Mutating a minibinder against a Streptomyces HPt domain-containing protein

The target is an HPt domain-containing protein from Streptomyces.

Target sequence: MPTTPVLNPQVVQELVDSLEAPFVIELVNTFLEDSPQLVDQIHQGIQDNETEQVHRAAHTLKSLSKTFGLEQLGPLCQELEKLSAHGELSEGTTSAAKDTETAYRHARQAMADLRQELAPVTAHSSRPRES

Starting binder sequence: QDYDDEDYDDFRLIFYFLADILFDDDDDFFDEDTLQLVFESIMSNLSGSTSETRKRNLRNFFNFLLNRRRRRRRKKKKK

Predicted structure:
């Protein structure tokens, strides 16, 4: 069954057509470096009932996701953002965070794959040693 | 030559600001002319050591996000 892609290939193509590869890699690195803390902040905020912390982290992760076309992660972050916009976190928030973490792991892998795909032409192909 | 820890921090701040303001606008907070003015203000306040290459990529990134916003808004207005 065809489903929404983890990473939208049309968005990726437009990004790489619009920007120089080193800059795209820099954008991807920013996602890869910053996003684990955002996921951690969501979980910590739920655990500690820190609603504003969950809201800010979900909002930021949503913005990153939409920038790159992470179409599974983005809507889940938006749901978390809505669930944490009001004063109390619920069981629904915990369930949404678990779904978000699952989607995040797929998004992280897709972004790492994109970075590797962009890198080999300029630097990586020096490793064809056979014996 | 253009390396500086402050340039990296400025890039991250600009990246998040642009992604947030241009892409998370279910509320349609700014019109496009205002977004252009805000972006030019950001560019004029960059560190003096910011390379022309980085400025060009930032401008292209802004246009990338703006085009994505335009398409998203056009889809929302269709019947």
């Amino acid at each position: 069954m065809p489903t929404t892609p983890v990473l939208n290939p049309q968005v990726v193509q437009e990004l790489v057509d619009s920007l120089e590869a080193p800059f795209v890699i820099e954008l991807v690195n920013t996602f890869l470096e910053d996003s684990p803390q955002l996921v951690d902040q969501i979980h910590q905020g739920i655990q500690d009932n820190e609603t504003e912390q969950v809201h800010r982290a979900a909002h930021t992760l949503k913005s990153l996701s939409k920038t790159f076309g992470l179409e599974q992660l983005g809507p889940l972050c938006q749901e978390l953002e809505k669930l944490s916009a009001h004063g109390e976190l619920s069981e629904g928030t915990t369930s949404a965070a678990k779904d978000t973490e699952t989607a995040y792991r797929h998004a992280r892998q897709a972004m790492a794959d994109l970075r590797q795909e962009l890198a080999p032409v300029t630097a990586h192909s020096s490793r064809p040693r056979e014996s | 030559q253009d390396y500086d820890d402050e340039d990296y921090d400025d890039f991250r701040l600009i990246f998040y600001f642009l992604a947030d303001i241009l892409f998370d606008d279910d509320d349609d907070f700014f019109d496009e002319d205002t977004l252009q003015l805000v972006f030019e203000s950001i560019m004029s306040n960059l560190s003096g050591s910011t390379s022309e290459t980085r400025k060009r990529n930032l401008r292209n990134f802004f246009n990338f996000l703006l085009n994505r916003r335009r398409r998203r808004r056009r889809k929302k207005k269709k019947k």

Every structure and outcome here is a computed prediction, and none comes from a laboratory measurement.

Say we engineer Asn57Arg into the binder's third helix. Gain, loss, or no real change in predicted binding? A loss. Asn57 rests against target Glu20 and Phe23 and hydrogen-bonds to the Glu20 backbone. Arginine still touches target Phe23 but trades that bond for a salt bridge with Glu20, which seems a poor substitute for the short amide's fit. The starting design remains the best so far.

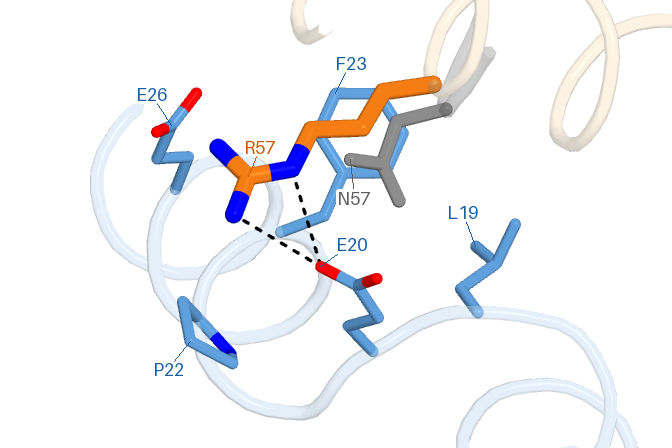
Asn57Arg, with the old side chain in gray, the new one in orange, and target residues including Glu20 and Phe23 in blue. Only one of the repeated predictions is pictured each time, with dashes for its possible hydrogen bonds; some don't hold up in repeat predictions, and the text doesn't count them.

How does a variant with Phe23Leu, in the binder's first helix, compare with the best design so far? It is predicted to bind more tightly. Leucine keeps phenylalanine's packing against target Lys66 and Thr67, and its backbone gains a hydrogen bond to Lys66. The smaller hydrophobic side chain may let the helix settle more comfortably. Phe23Leu is carried forward.

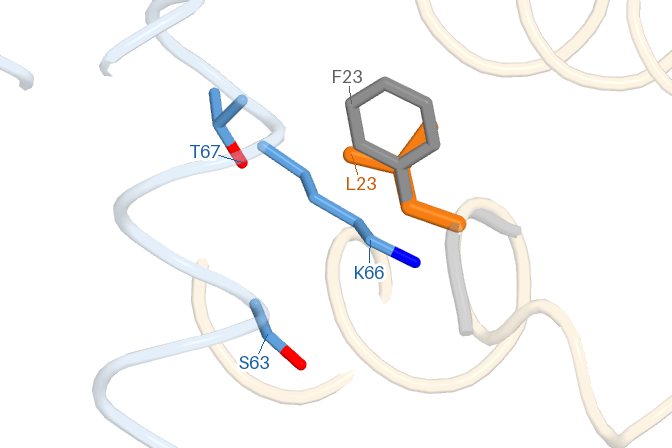
Binder mutation Phe23Leu beside target Ser63, Lys66 and Thr67.

How does Leu58Phe, in the third helix, alter the way the binder recognises the target? Predicted recognition is about the same. Both side chains lie against target Phe23, so either hydrophobic group appears to serve. Binder Asp24 loses its salt bridge with target Lys62 at no evident cost. The mutation is not kept.

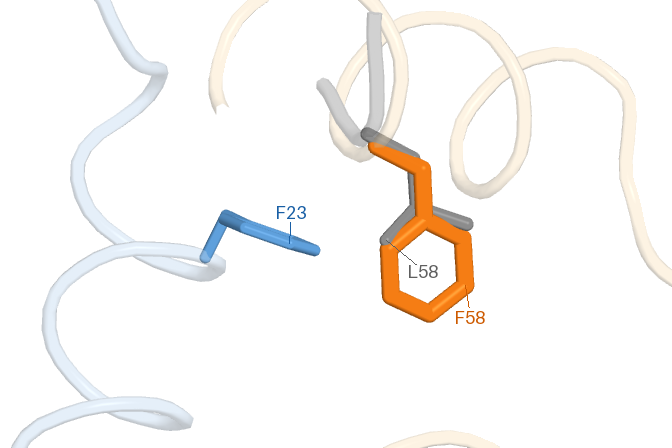
Leu58Phe next to target Phe23.

Suppose we put Phe64Arg into the same helix. Does predicted binding rise, fall or hold? It roughly holds. Phenylalanine packs against target Glu14 and Leu15, whereas arginine leaves Leu15, forms a salt bridge with Glu14 and hydrogen-bonds to target Ser18. Polar contacts may make up for the lost packing. The best design so far stays as it is.

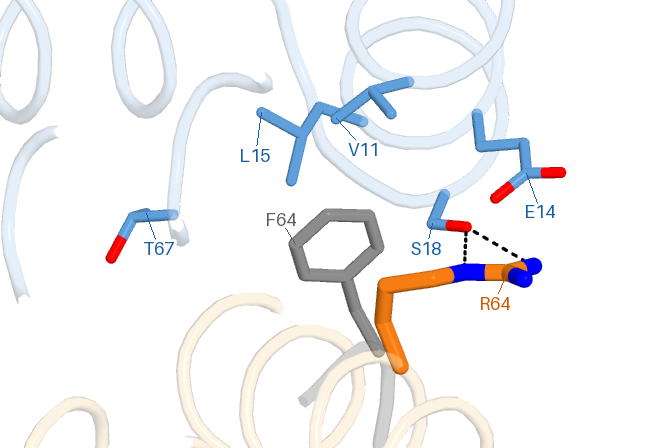
Phe64Arg near target Glu14, Leu15 and Ser18.

How does Phe61Asn, also in the third helix, fare against the best design so far? It is predicted to bind far more weakly. Binder Phe61 sits among target Leu19, Phe23, Leu27 and Thr67, a largely nonpolar patch that a small polar amide probably suits badly. The variant cannot be placed reliably on the target, so its contacts are unknown.

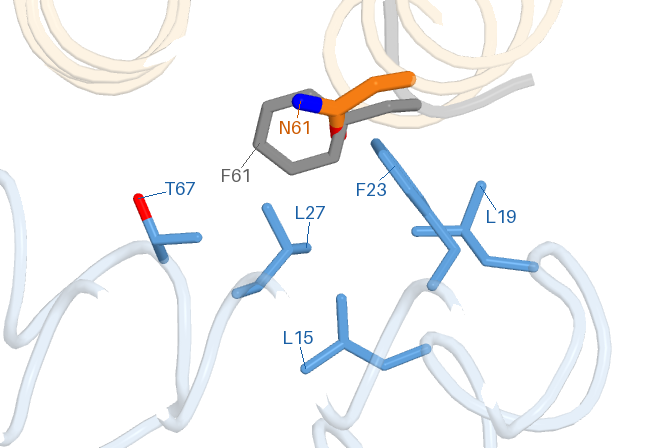
Phe61Asn with target Leu19, Phe23, Leu27 and Thr67.

What does Asn57Tyr do to recognition of the target? In the prediction, recognition worsens greatly. Tyrosine touches target Phe23 but loses asparagine's hold on Glu20, including the backbone hydrogen bond. Binder Phe11, Tyr16 and Leu58 also lose packing, which suggests that the bulky ring disturbs the wider fit.

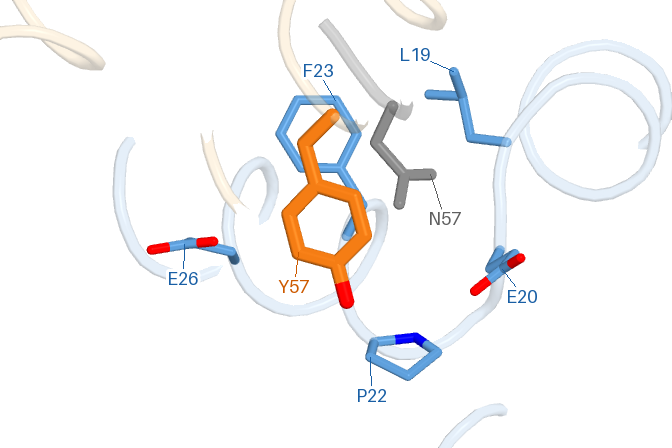
Asn57Tyr beside target Leu19, Glu20 and Phe23.

Say we introduce Phe61Ala. Gain, loss, or no real change? A large predicted loss. Of the target patch that the ring covers, alanine reaches only Phe23, and contacts along the binder's first helix shift too. Together with the asparagine trial, this suggests that position 61 needs hydrophobic bulk.

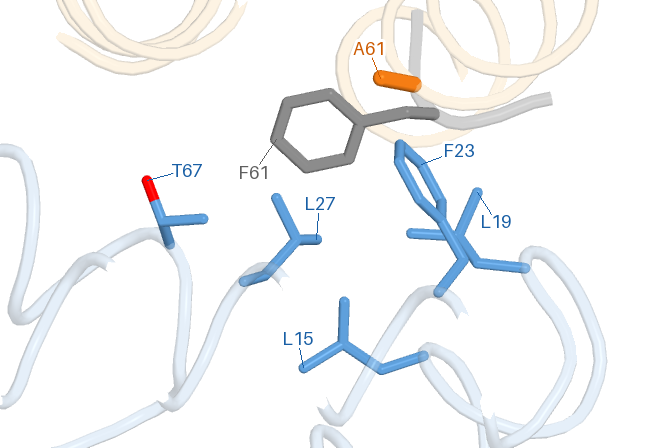
Phe61Ala with target Leu19, Phe23, Leu27 and Thr67.

How does the Arg12Asp/Asn57His variant bind compared with the best design so far? Its modelled binding is far weaker. In the first helix, Arg12 forms a salt bridge with target Asp34, while aspartate puts a like charge beside it. Histidine hydrogen-bonds to target Glu20, though no longer to its backbone. Charge repulsion is a plausible cause, but this trial cannot divide the blame between the mutations.

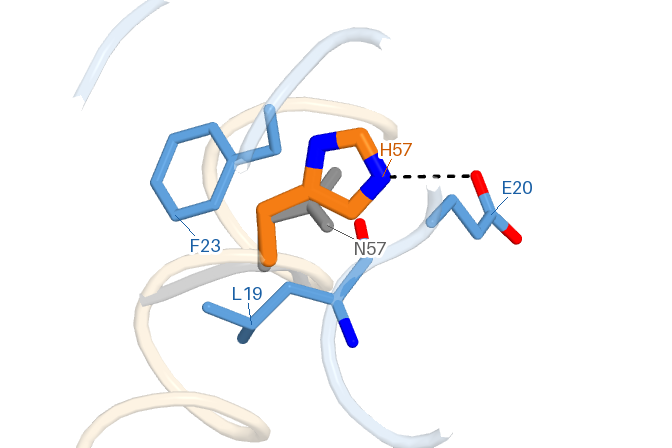
Asn57His near target Leu19, Glu20 and Phe23.

How does Leu23Asp/Asn57His alter recognition? It is predicted to worsen. Aspartate gains salt bridges with target Lys62 and Lys66 but gives up leucine's packing and backbone hydrogen bond. Histidine keeps target Phe23 and loses Glu20. The new charge pairs apparently fail to cover the combined losses.

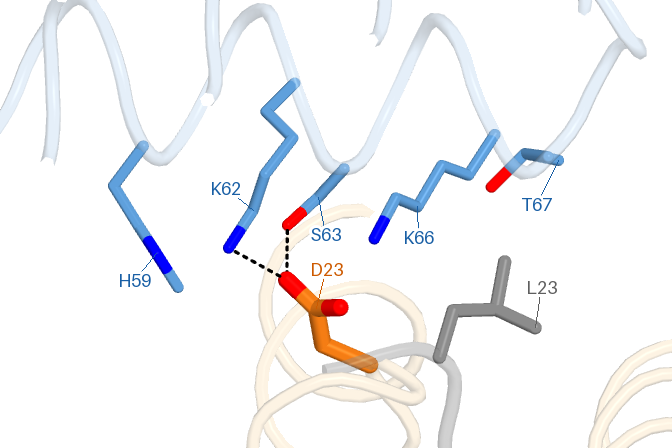
Leu23Asp beside target Lys62, Lys66 and Thr67.

Suppose we make Arg12Met alone. Is binding expected to gain, lose or stay level? It is expected to lose heavily. Methionine leans on target Thr30 but cannot form the salt bridge with Asp34. Farther away, binder Arg56 and Asn57 let go of target Glu20. A long neutral side chain thus seems unable to replace the positive charge.

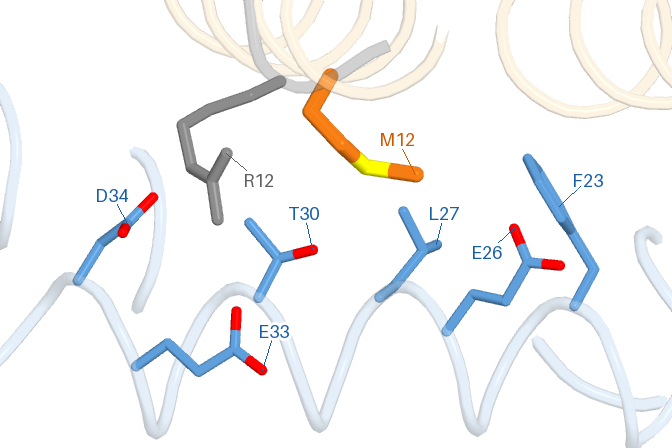
Arg12Met with target Thr30, Glu33 and Asp34.

How does the Leu23Ala variant compare with the best design so far? It is predicted to bind more weakly. Alanine still touches target Thr67, but the packing and hydrogen bond with Lys66 disappear, and binder Asp20 stops packing against target His59. A methyl group is probably too small for this site.

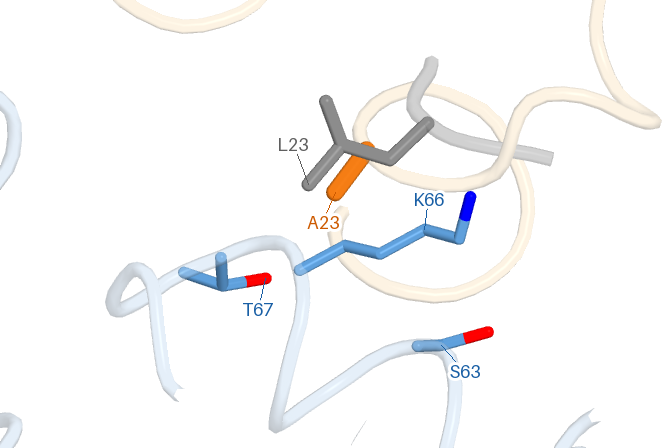
Leu23Ala near target Ser63, Lys66 and Thr67.

What does Phe15Asn/Leu23His, in the first helix, do to recognition? Computed recognition is much worse. Binder Phe15 spreads over target Leu27, Thr30, Leu64, Thr67 and Phe68, whereas asparagine only grazes Leu27 and Thr30. Histidine stays against target Lys66 and Thr67, with hydrogen bonding moving from Lys66 to Thr67. Uncovering the hydrophobic patch is a likely cost, although neither mutation is tested alone.

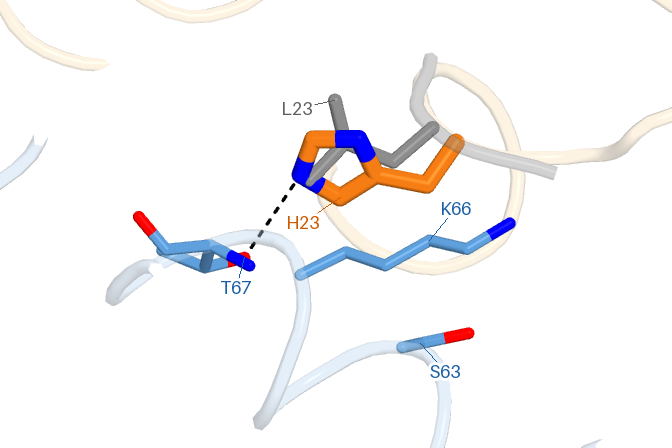
Leu23His beside target Ser63, Lys66 and Thr67.

Say we engineer Leu23Tyr into the binder. Gain, loss, or no real change? A predicted loss. Like the original phenylalanine, tyrosine lies against target Lys66 and Thr67 without the backbone hydrogen bond seen with leucine. Binder Phe15 also slips off target Thr67. A large aromatic ring appears to fit less well here.

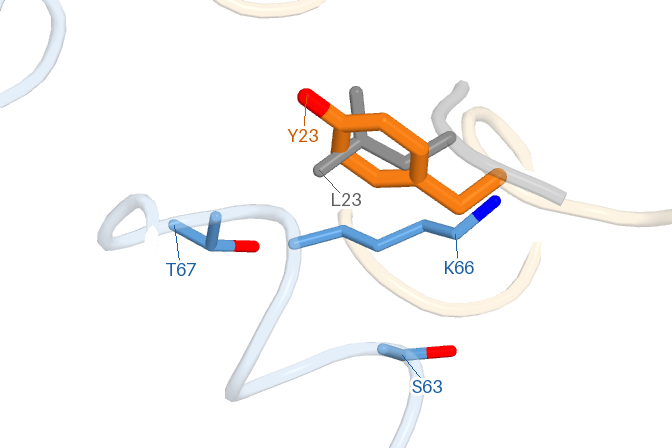
Leu23Tyr with target Ser63, Lys66 and Thr67.

How does the Leu58Lys variant bind relative to the best design so far? Far more weakly, by prediction. Leucine's contact with target Phe23 goes, and lysine finds no lasting partner. Nearby, binder Asn57 and Asn60 lose their hydrogen bonds to the target backbone. A charged group is probably unwelcome against this nonpolar surface.

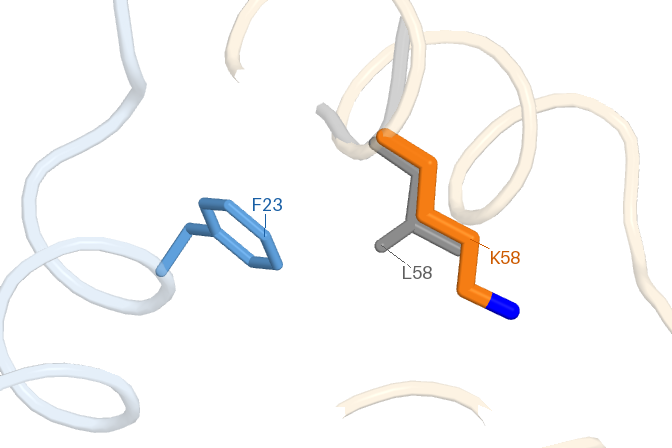
Leu58Lys next to target Phe23.

How does Arg54Ala/Phe61Leu, in the third helix, alter recognition? Predicted recognition is essentially unchanged. Alanine drops the salt bridge with target Glu26, while leucine keeps target Leu19 and Phe23 but misses Leu27 and Thr67. Leucine may supply enough hydrophobic bulk, and the salt bridge seems dispensable, at least in this pairing. Neither mutation is kept.

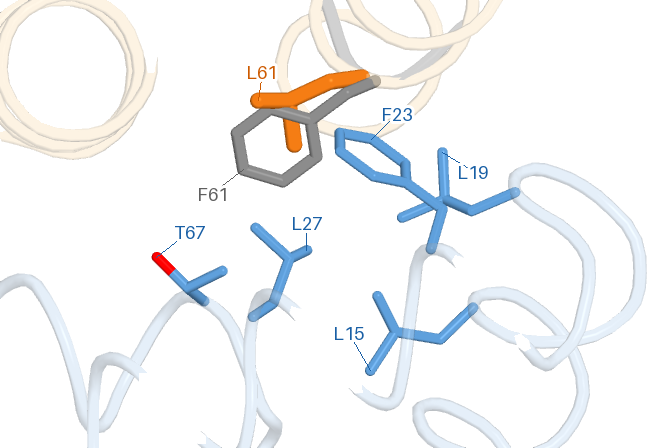
Phe61Leu with target Leu19, Phe23, Leu27 and Thr67.

Suppose we introduce Leu58Tyr/Phe64Gln. Gain, loss, or no real change? A predicted gain. Tyrosine preserves leucine's contact with target Phe23. Glutamine keeps phenylalanine's packing against target Glu14 and Leu15, extends it to Ser18, and hydrogen-bonds to Ser18 and the Glu14 backbone. Those bonds may help, but neither mutation can be credited separately. Both are carried forward.

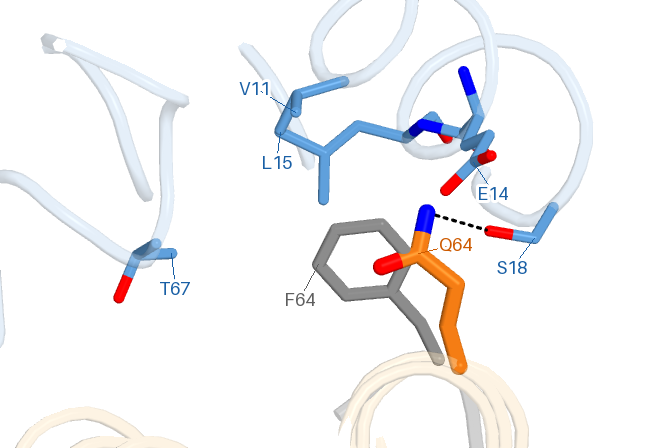
Phe64Gln near target Glu14, Leu15 and Ser18.

The best design overall carries Phe23Leu/Leu58Tyr/Phe64Gln. It is predicted to bind far better than the starting design, and its interface is modelled with confidence.

Final binder sequence: QDYDDEDYDDFRLIFYFLADILLDDDDDFFDEDTLQLVFESIMSNLSGSTSETRKRNYRNFFNQLLNRRRRRRRKKKKK

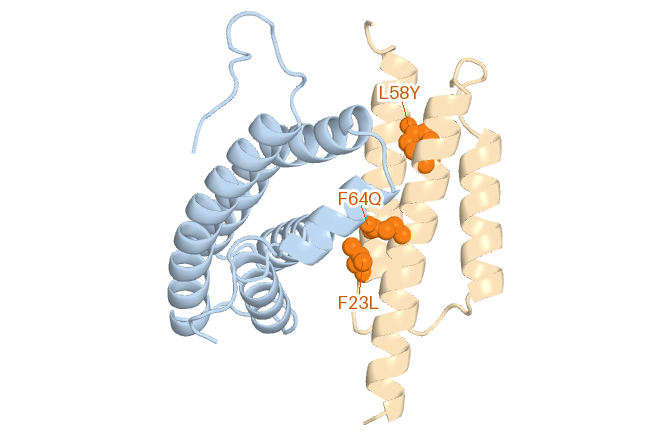
The final complex, with the target in pale blue, the binder in pale orange, and side chains that differ from the start as orange spheres.

The predictions favor a binder that covers the target's nonpolar surface around Leu19, Phe23, Leu27, Leu64 and Phe68, using binder positions 11, 15, 58 and 61. Phenylalanine serves at 11, 15 and 61, with leucine tolerated at 61 alongside Arg54Ala. Position 58 accepts leucine or phenylalanine, and tyrosine when paired with Gln64. Against target Lys66 and Thr67, binder position 23 does best with leucine, between alanine and the large aromatics in size.

Around this core, the predictions favor well-placed polar groups on the binder: Arg12 facing target Glu33 and Asp34, and Asn57 reaching the backbone of target Glu20. Binder position 64 can be polar, with glutamine bonding to target Glu14 and Ser18 in the best design. The changes to avoid are a small side chain at 61, lysine at 58, loss of the positive charge at 12, a bulkier replacement at 57 and, on the evidence of a paired trial, a small polar residue at 15. A new salt bridge brings no predicted gain in the trials where it displaces packing or a backbone hydrogen bond.